Tuning a minibinder against GreA

The starting design is a 63-residue minibinder that lays two helices across its target, the bacterial transcription elongation factor GreA.

Target sequence: MKKYPFTTNGFKQLKDELVQLKEKRKAVSKAIGEARELGDLKENAEYHAAKEEQRLNEERINLLERYHSQAEIIDTLKLKDDGAVVFGSFVEVVDLDNETTISFQIVGEYEANISKGLLSISSPIARAILRKEEGDIALVETPNGQKEYEVTKISLHPLNA

Starting sequence: SEEEDLAELEFLEAEYQRLFERYLEVEDEGSEEGRRLWQKMVEVYVQMMDTLERRARRRRRRQ

Here is the predicted structure of the unmutated complex.
Amino acid sequence: MKKYPFTTNGFKQLKDELVQLKEKRKAVSKAIGEARELGDLKENAEYHAAKEEQRLNEERINLLERYHSQAEIIDTLKLKDDGAVVFGSFVEVVDLDNETTISFQIVGEYEANISKGLLSISSPIARAILRKEEGDIALVETPNGQKEYEVTKISLHPLNA
Amino acid sequence: SEEEDLAELEFLEAEYQRLFERYLEVEDEGSEEGRRLWQKMVEVYVQMMDTLERRARRRRRRQ
Repeated sequence: MKKYPFTTNGFKQLKDELVQLKEKRKAVSKAIGEARELGDLKENAEYHAAKEEQRLNEERINLLERYHSQAEIIDTLKLKDDGAVVFGSFVEVVDLDNETTISFQIVGEYEANISKGLLSISSPIARAILRKEEGDIALVETPNGQKEYEVTKISLHPLNA
Repeated sequence: SEEEDLAELEFLEAEYQRLFERYLEVEDEGSEEGRRLWQKMVEVYVQMMDTLERRARRRRRRQ
């Protein structure tokens, strides 16, 4: 059985989004019912747009219910520092092709946002750096060859710029 | 530009999410379908890393 790790904040965000989606479900269902019941001159386009919004909303709910049912909540404030990249780690890596430094925090898939430096633990990059220690080189196999990233810093606290 | 890089990251994250959702449905990650999806996910992620590196180099040059 797959588990989806969450920070405590990430899990709170998941629950909040589910509440919002379920309220939207009620509103959209009501709007559809009213359009049908009134038999009014409103266009078929409004009815079909509401049906599409309903479909998308239900699809999102199904995904988030899956995350919720299989969630593993990890309190990153209670992690022990064993010197390796783990869930919740703040990590600095260097791309050895061009010596450019990039930093992330390892988080769950729901919370991930790469432009904000939040790297999903399930991503190919995270899988390559997980359990690595400072100085280790992580290898990522691509169709065009092998990418190498050196893990240069690991911390359980935000890295200073 | 910073705006172009952010837009590219948004596009790539959406593409990655689509691939990831399909990958979640694969019963055997070692199957041909599982390996194919994983390779596409890697390609997208490397492109995201390249874009982040471009952003990082631009910011350093301005300092």

Binder Y16, W38, V42 and Y45 surround target P124. Helix 1 also sets F20 against target E109 and S122, while helix 2 reaches target I102 and I114. All structures and outcomes here are model predictions, untested by experiment.

1. What does E29→I/R55→K do, where loop residue E29 grazes target K2 and R55 in helix 2 hydrogen-bonds to the backbone of target S115? Result: Predicted affinity falls sharply, and no reliable placement emerges. Lysine may fail to reproduce arginine's bond, though either change could be responsible.

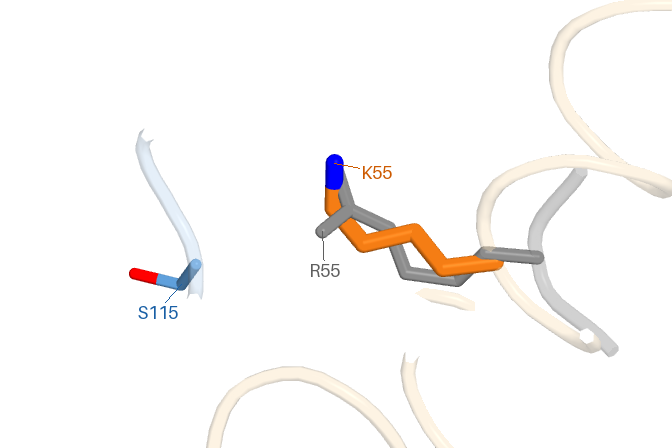
R55→K beside target S115, with the old side chain gray, the new one orange and target residues blue. Each close-up shows one of several predicted models, with close polar atoms joined by dashes; a bond that most other predictions lack is treated as absent in the text.

2. Binder E13 bonds to the backbone of target I114, and V42 rests on target P124 and T142; how does E13→L/V42→N fare? Result: It underperforms in silico. L13 meets target N113, while N42 keeps target P124 and bonds to R127. Losing the backbone bond, or putting an amide in a nonpolar contact, may be costly.

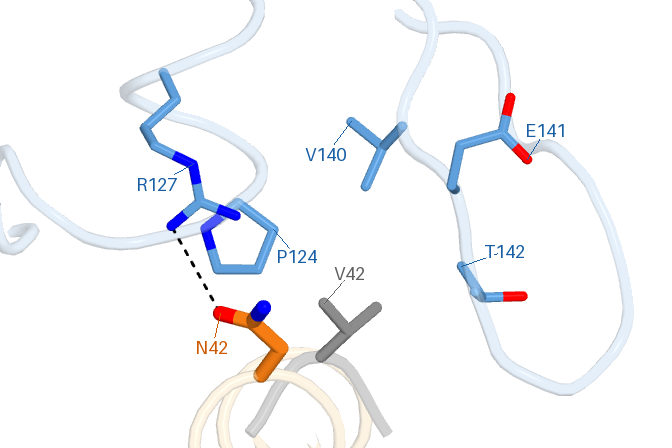
V42→N near target P124, R127 and T142.

3. What about Q17→M/F20→Y in helix 1, where Q17 skims target L63, Y67 and E109, and F20 lies against target E109 and S122? Result: Predicted affinity is essentially unchanged. M17 leans on target E109, and Y20 retains phenylalanine's partners, suggesting that either ring fits.

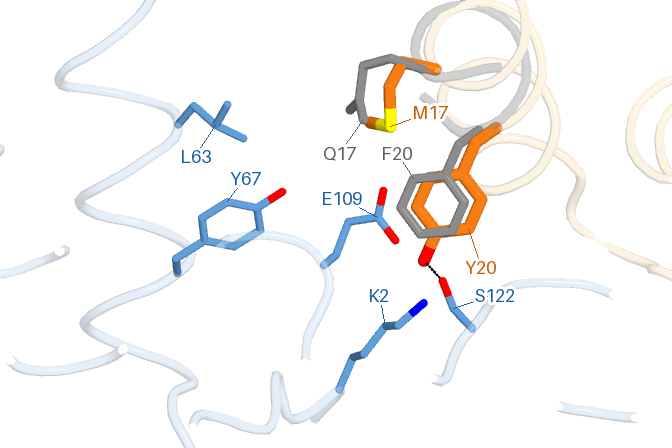
Q17→M/F20→Y near target Y67, E109 and S122.

4. How does Y16→F/F20→I compare, altering the rings that meet target P124 and E109, respectively? Result: The modelled interface deteriorates severely, leaving no dependable pose. Branched isoleucine may be a poor substitute for a flat ring, but the missing hydroxyl could also matter.

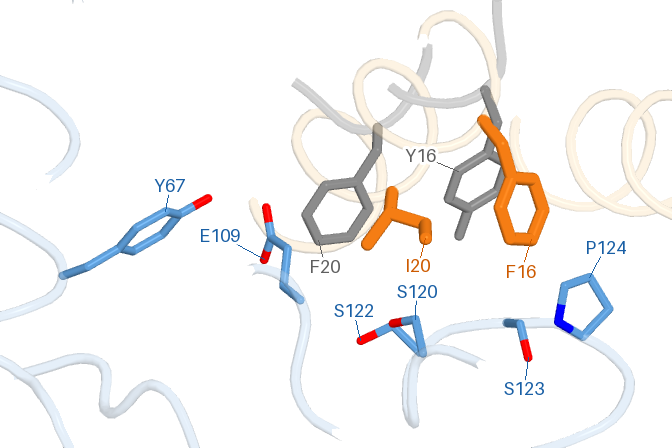
Y16→F/F20→I near target E109, S122 and P124.

5. In helix 2, W38 covers target P124 and R127, while E53 touches target D95, T100 and I102 and bonds to N98; what follows W38→E/E53→Q? Result: The pair is predicted to destabilize the complex greatly, with no convincing arrangement. Losing tryptophan's broad surface plausibly outweighs any relief of repulsion from target D95.

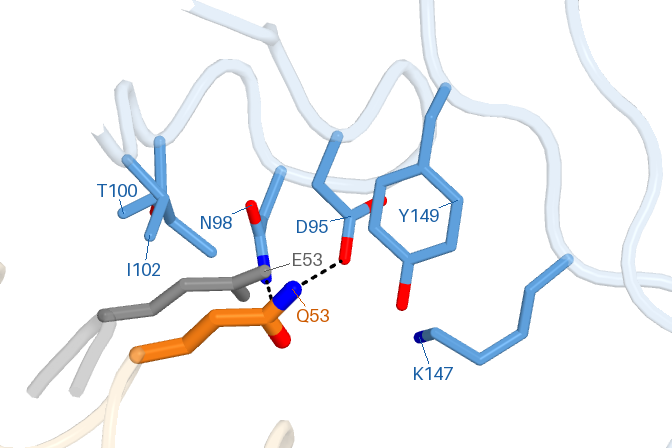
E53→Q near target D95, N98 and T100.

6. What happens with L6→T/W38→Y, where L6 in helix 1 brushes target S115 and W38 meets target P124 and R127? Result: The variant underperforms badly in silico and cannot be confidently placed. A smaller ring may not replace tryptophan, although that change is not isolated.

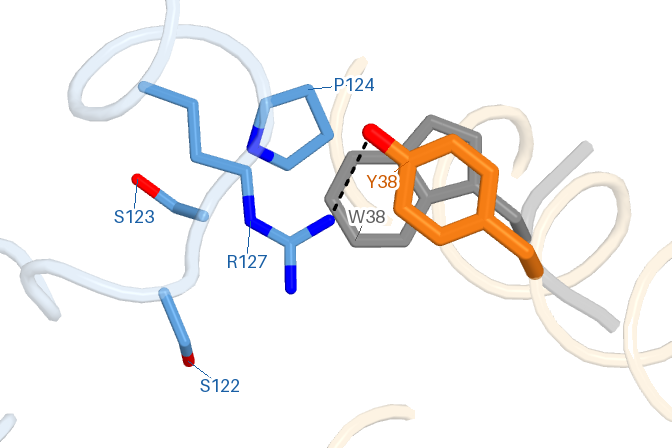
W38→Y near target P124 and R127.

7. What if Q17→M/E53→R alters the light contact with target E109 and the acid beside target D95? Result: Predicted affinity falls steeply, and the pose becomes uncertain. Since variant 3 tolerates M17, suspicion falls on arginine, which may fit poorly despite its complementary charge.

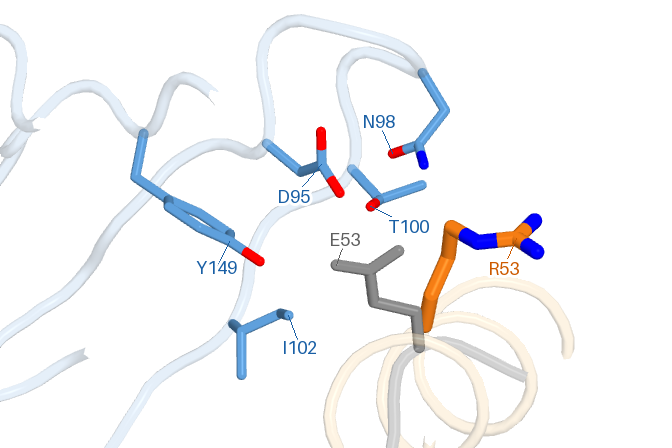
E53→R near target D95, N98 and I102.

8. How does E13→Q/V42→I play out, with E13 bonded to target I114 and V42 against target P124 and T142? Result: It is predicted to impair binding. Q13 bonds to the target backbone at A112 and I114. I42 keeps target P124 but loses T142, perhaps because its extra bulk fits awkwardly.

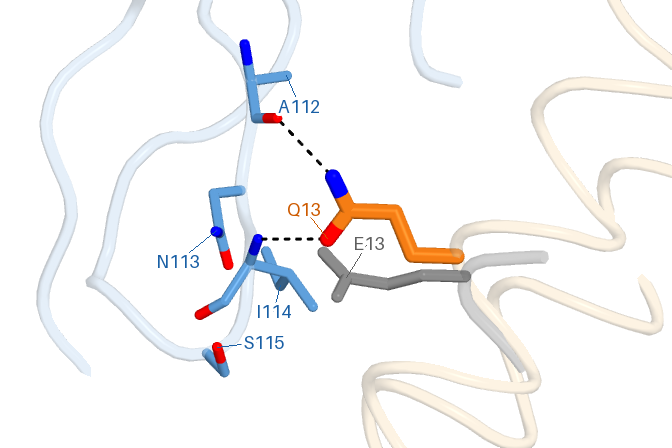
E13→Q near target A112, N113 and I114.

9. Y23 in helix 1 scarcely reaches target K2 and R127, and V42 sits on target P124 and T142; what does Y23→Q/V42→L bring? Result: The modelled interface deteriorates greatly. Q23 has no lasting partner, L42 meets target P124 and P143, and the binder shifts, shedding contacts at its Y16, F20 and Y45. Leucine's bulk may displace it.

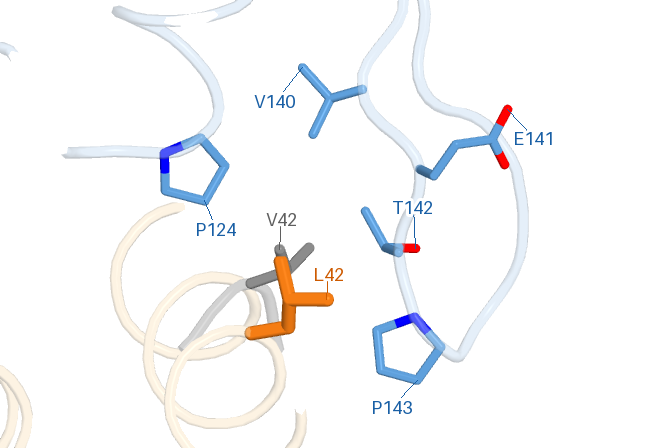
V42→L near target P124, T142 and P143.

10. What comes of E25→W/V26→Y, where E25 in helix 1 grazes target R66 and loop residue V26 has no regular partner? Result: Performance in silico stays level. Binder E27 gains a salt bridge to target K2, but neither new ring engages GreA steadily, which probably explains the tie.

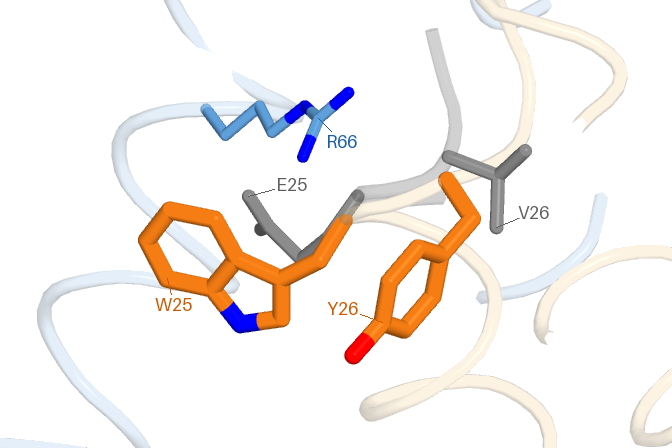
E25→W/V26→Y near target R66.

11. In helix 2, L52 contacts target I102 and I114, and E53 adjoins target D95; how does L52→E/E53→F do? Result: Predicted affinity holds about steady. E52 keeps leucine's partners, and F53 spreads over target strand residues including V94, I102 and Y149. Added packing may offset the lost bond to target N98.

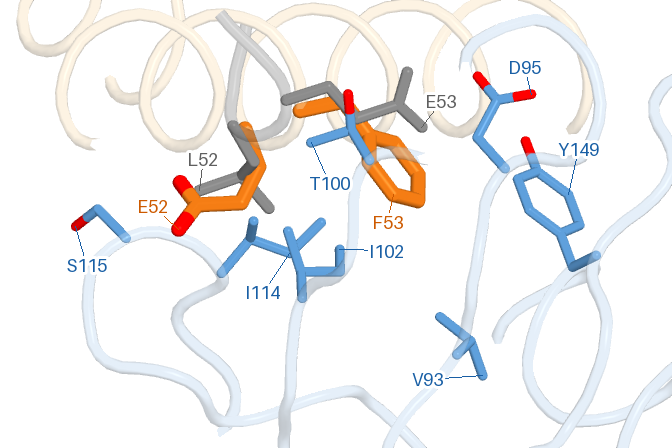
L52→E/E53→F near target D95, I102 and I114.

12. What is the effect of Y16→F/E21→K in helix 1, with Y16 on target P124 and E21 just reaching target L63? Result: Predicted affinity falls. F16 still meets target P124, K21 skims target E59, and binder V46 loses target K147. These contacts offer no clear explanation.

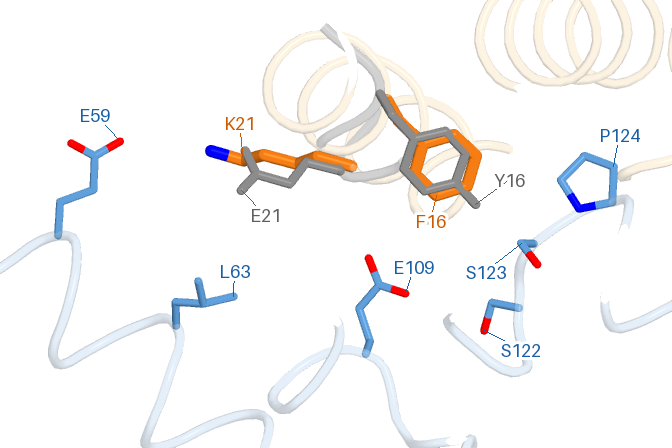
Y16→F/E21→K near target E59, L63 and P124.

13. F20 rests on target E109 and S122, and V46 in helix 2 on target K147; what does F20→K/V46→Q do? Result: The variant underperforms in silico. K20 forms a salt bridge with target E109 and Q46 bonds to target Y149, but these polar links may not repay the loss of aromatic packing.

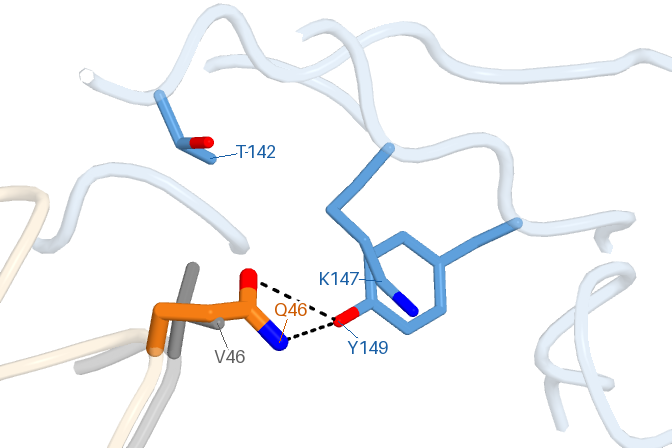
V46→Q near target K147 and Y149.

14. What about Y45→H/A56→Y in helix 2, where Y45 touches target L119, S123, P124 and I125, and A56 brushes target T100 to I102? Result: This is predicted to destabilize the complex. Y56 meets target I102 and bonds to the S103 backbone, but H45 loses target L119, possibly underfilling its site.

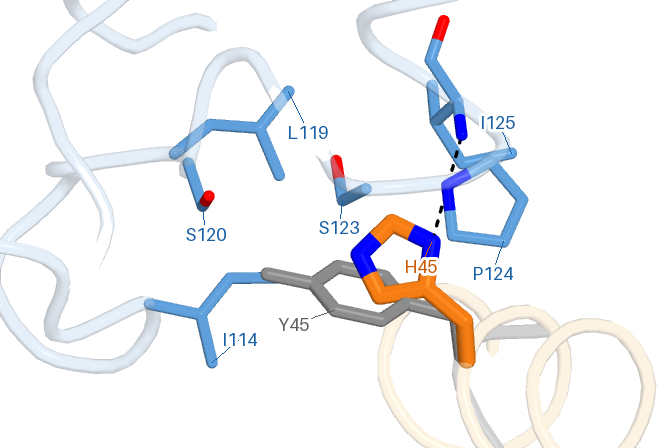
Y45→H near target L119, P124 and I125.

15. With E21 grazing target L63 and L52 against target I102 and I114, how does E21→V/L52→Q fare? Result: Predicted affinity rises, and this replaces the start as the best design so far. V21 nestles against target L63, while Q52 bonds to the backbone of target I114. Both the nonpolar match and the amide's hydrogen bond could contribute.

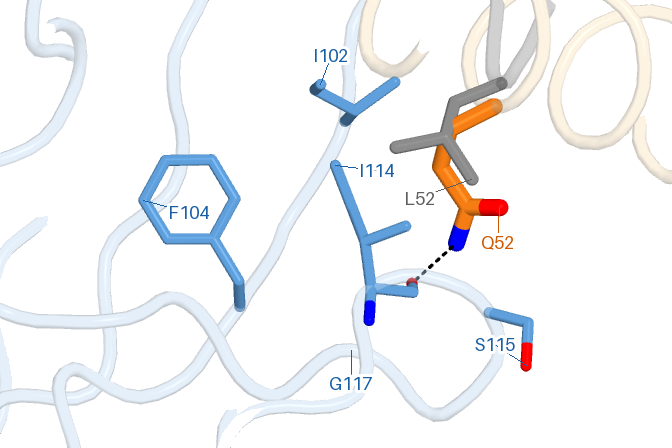
L52→Q near target I102 and I114.

16. On that design, what does Q39→M/V42→A do, where Q39 in helix 2 skims target E141 to P143 and V42 meets target P124 and T142? Result: Predicted binding is much the same. A42 keeps target P124, while M39 covers target T142 and P143, perhaps replacing what alanine gives up.

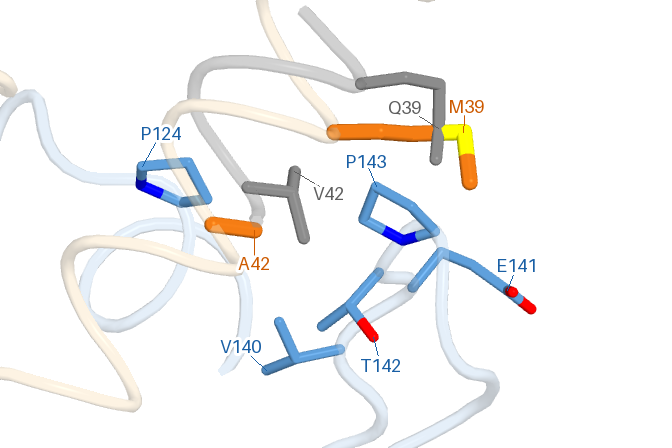
Q39→M/V42→A near target P124, T142 and P143.

17. In helix 1, Y16 now only brushes target E109 and S122 to P124, while L24 contacts target Y4 and R66; what follows Y16→R/L24→I? Result: It outperforms variant 15 in silico, becoming the best design so far. R16 forms a salt bridge with target E109, and I24 lies against target R66, bonding to it through the binder's backbone. Charge pairing plausibly helps, though neither change is isolated.

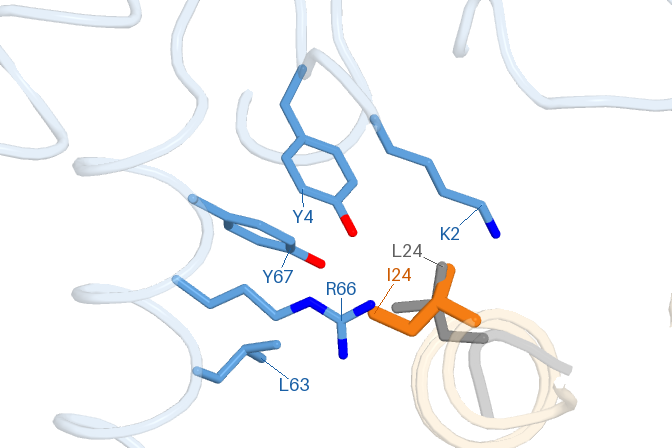
L24→I near target Y4 and R66.

18. What if that design takes Q39→M/A56→I, where Q39 now lacks a steady partner and A56 grazes target T100 to I102? Result: Predicted affinity stays about level, so neither change is kept. M39 reaches target T142 and P143, and I56 meets target I102. Binder R57 loses packing against target T100, possibly cancelling the gain.

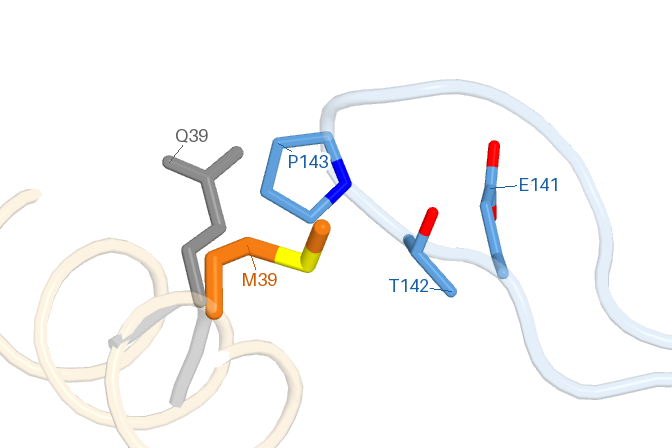
Q39→M near target E141, T142 and P143.

The overall best is variant 17, which carries Y16→R/E21→V/L24→I/L52→Q. It far outperforms the start in silico, and its interface is predicted with confidence.

Final sequence: SEEEDLAELEFLEAERQRLFVRYIEVEDEGSEEGRRLWQKMVEVYVQMMDTQERRARRRRRRQ

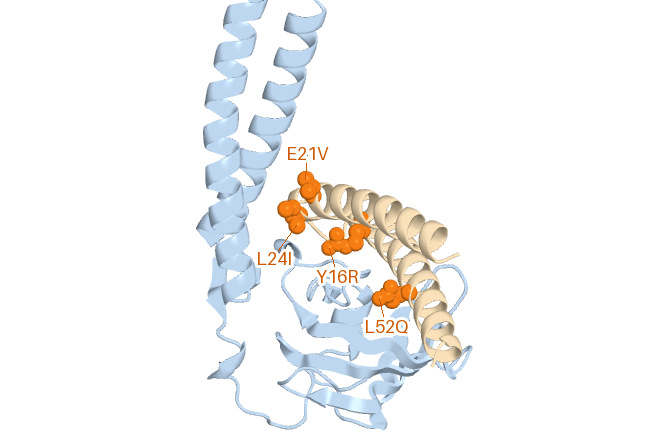
The final complex, with the target pale blue, the binder pale orange and side chains that differ from the start as orange spheres.

The predictions favor a nonpolar center around target P124, with large aromatics at binder positions 38 and 45 and a compact side chain at 42. They also favor a ring at binder position 20, against target E109 and S122. Around this center, the preferred design pairs R16 with target E109, V21 with target L63 and I24 with target R66, while binder E13, Q52 and R55 hydrogen-bond to the target backbone at I114 and S115.

Because changes come in pairs, single-position preferences remain inferences. On the binder, the predictions argue against shrinking W38 or Y45, removing the ring at 20, putting a larger or polar residue at 42, or placing arginine at 53. Extra nonpolar bulk at 25, 26, 39 or 56 brings no evident predicted gain.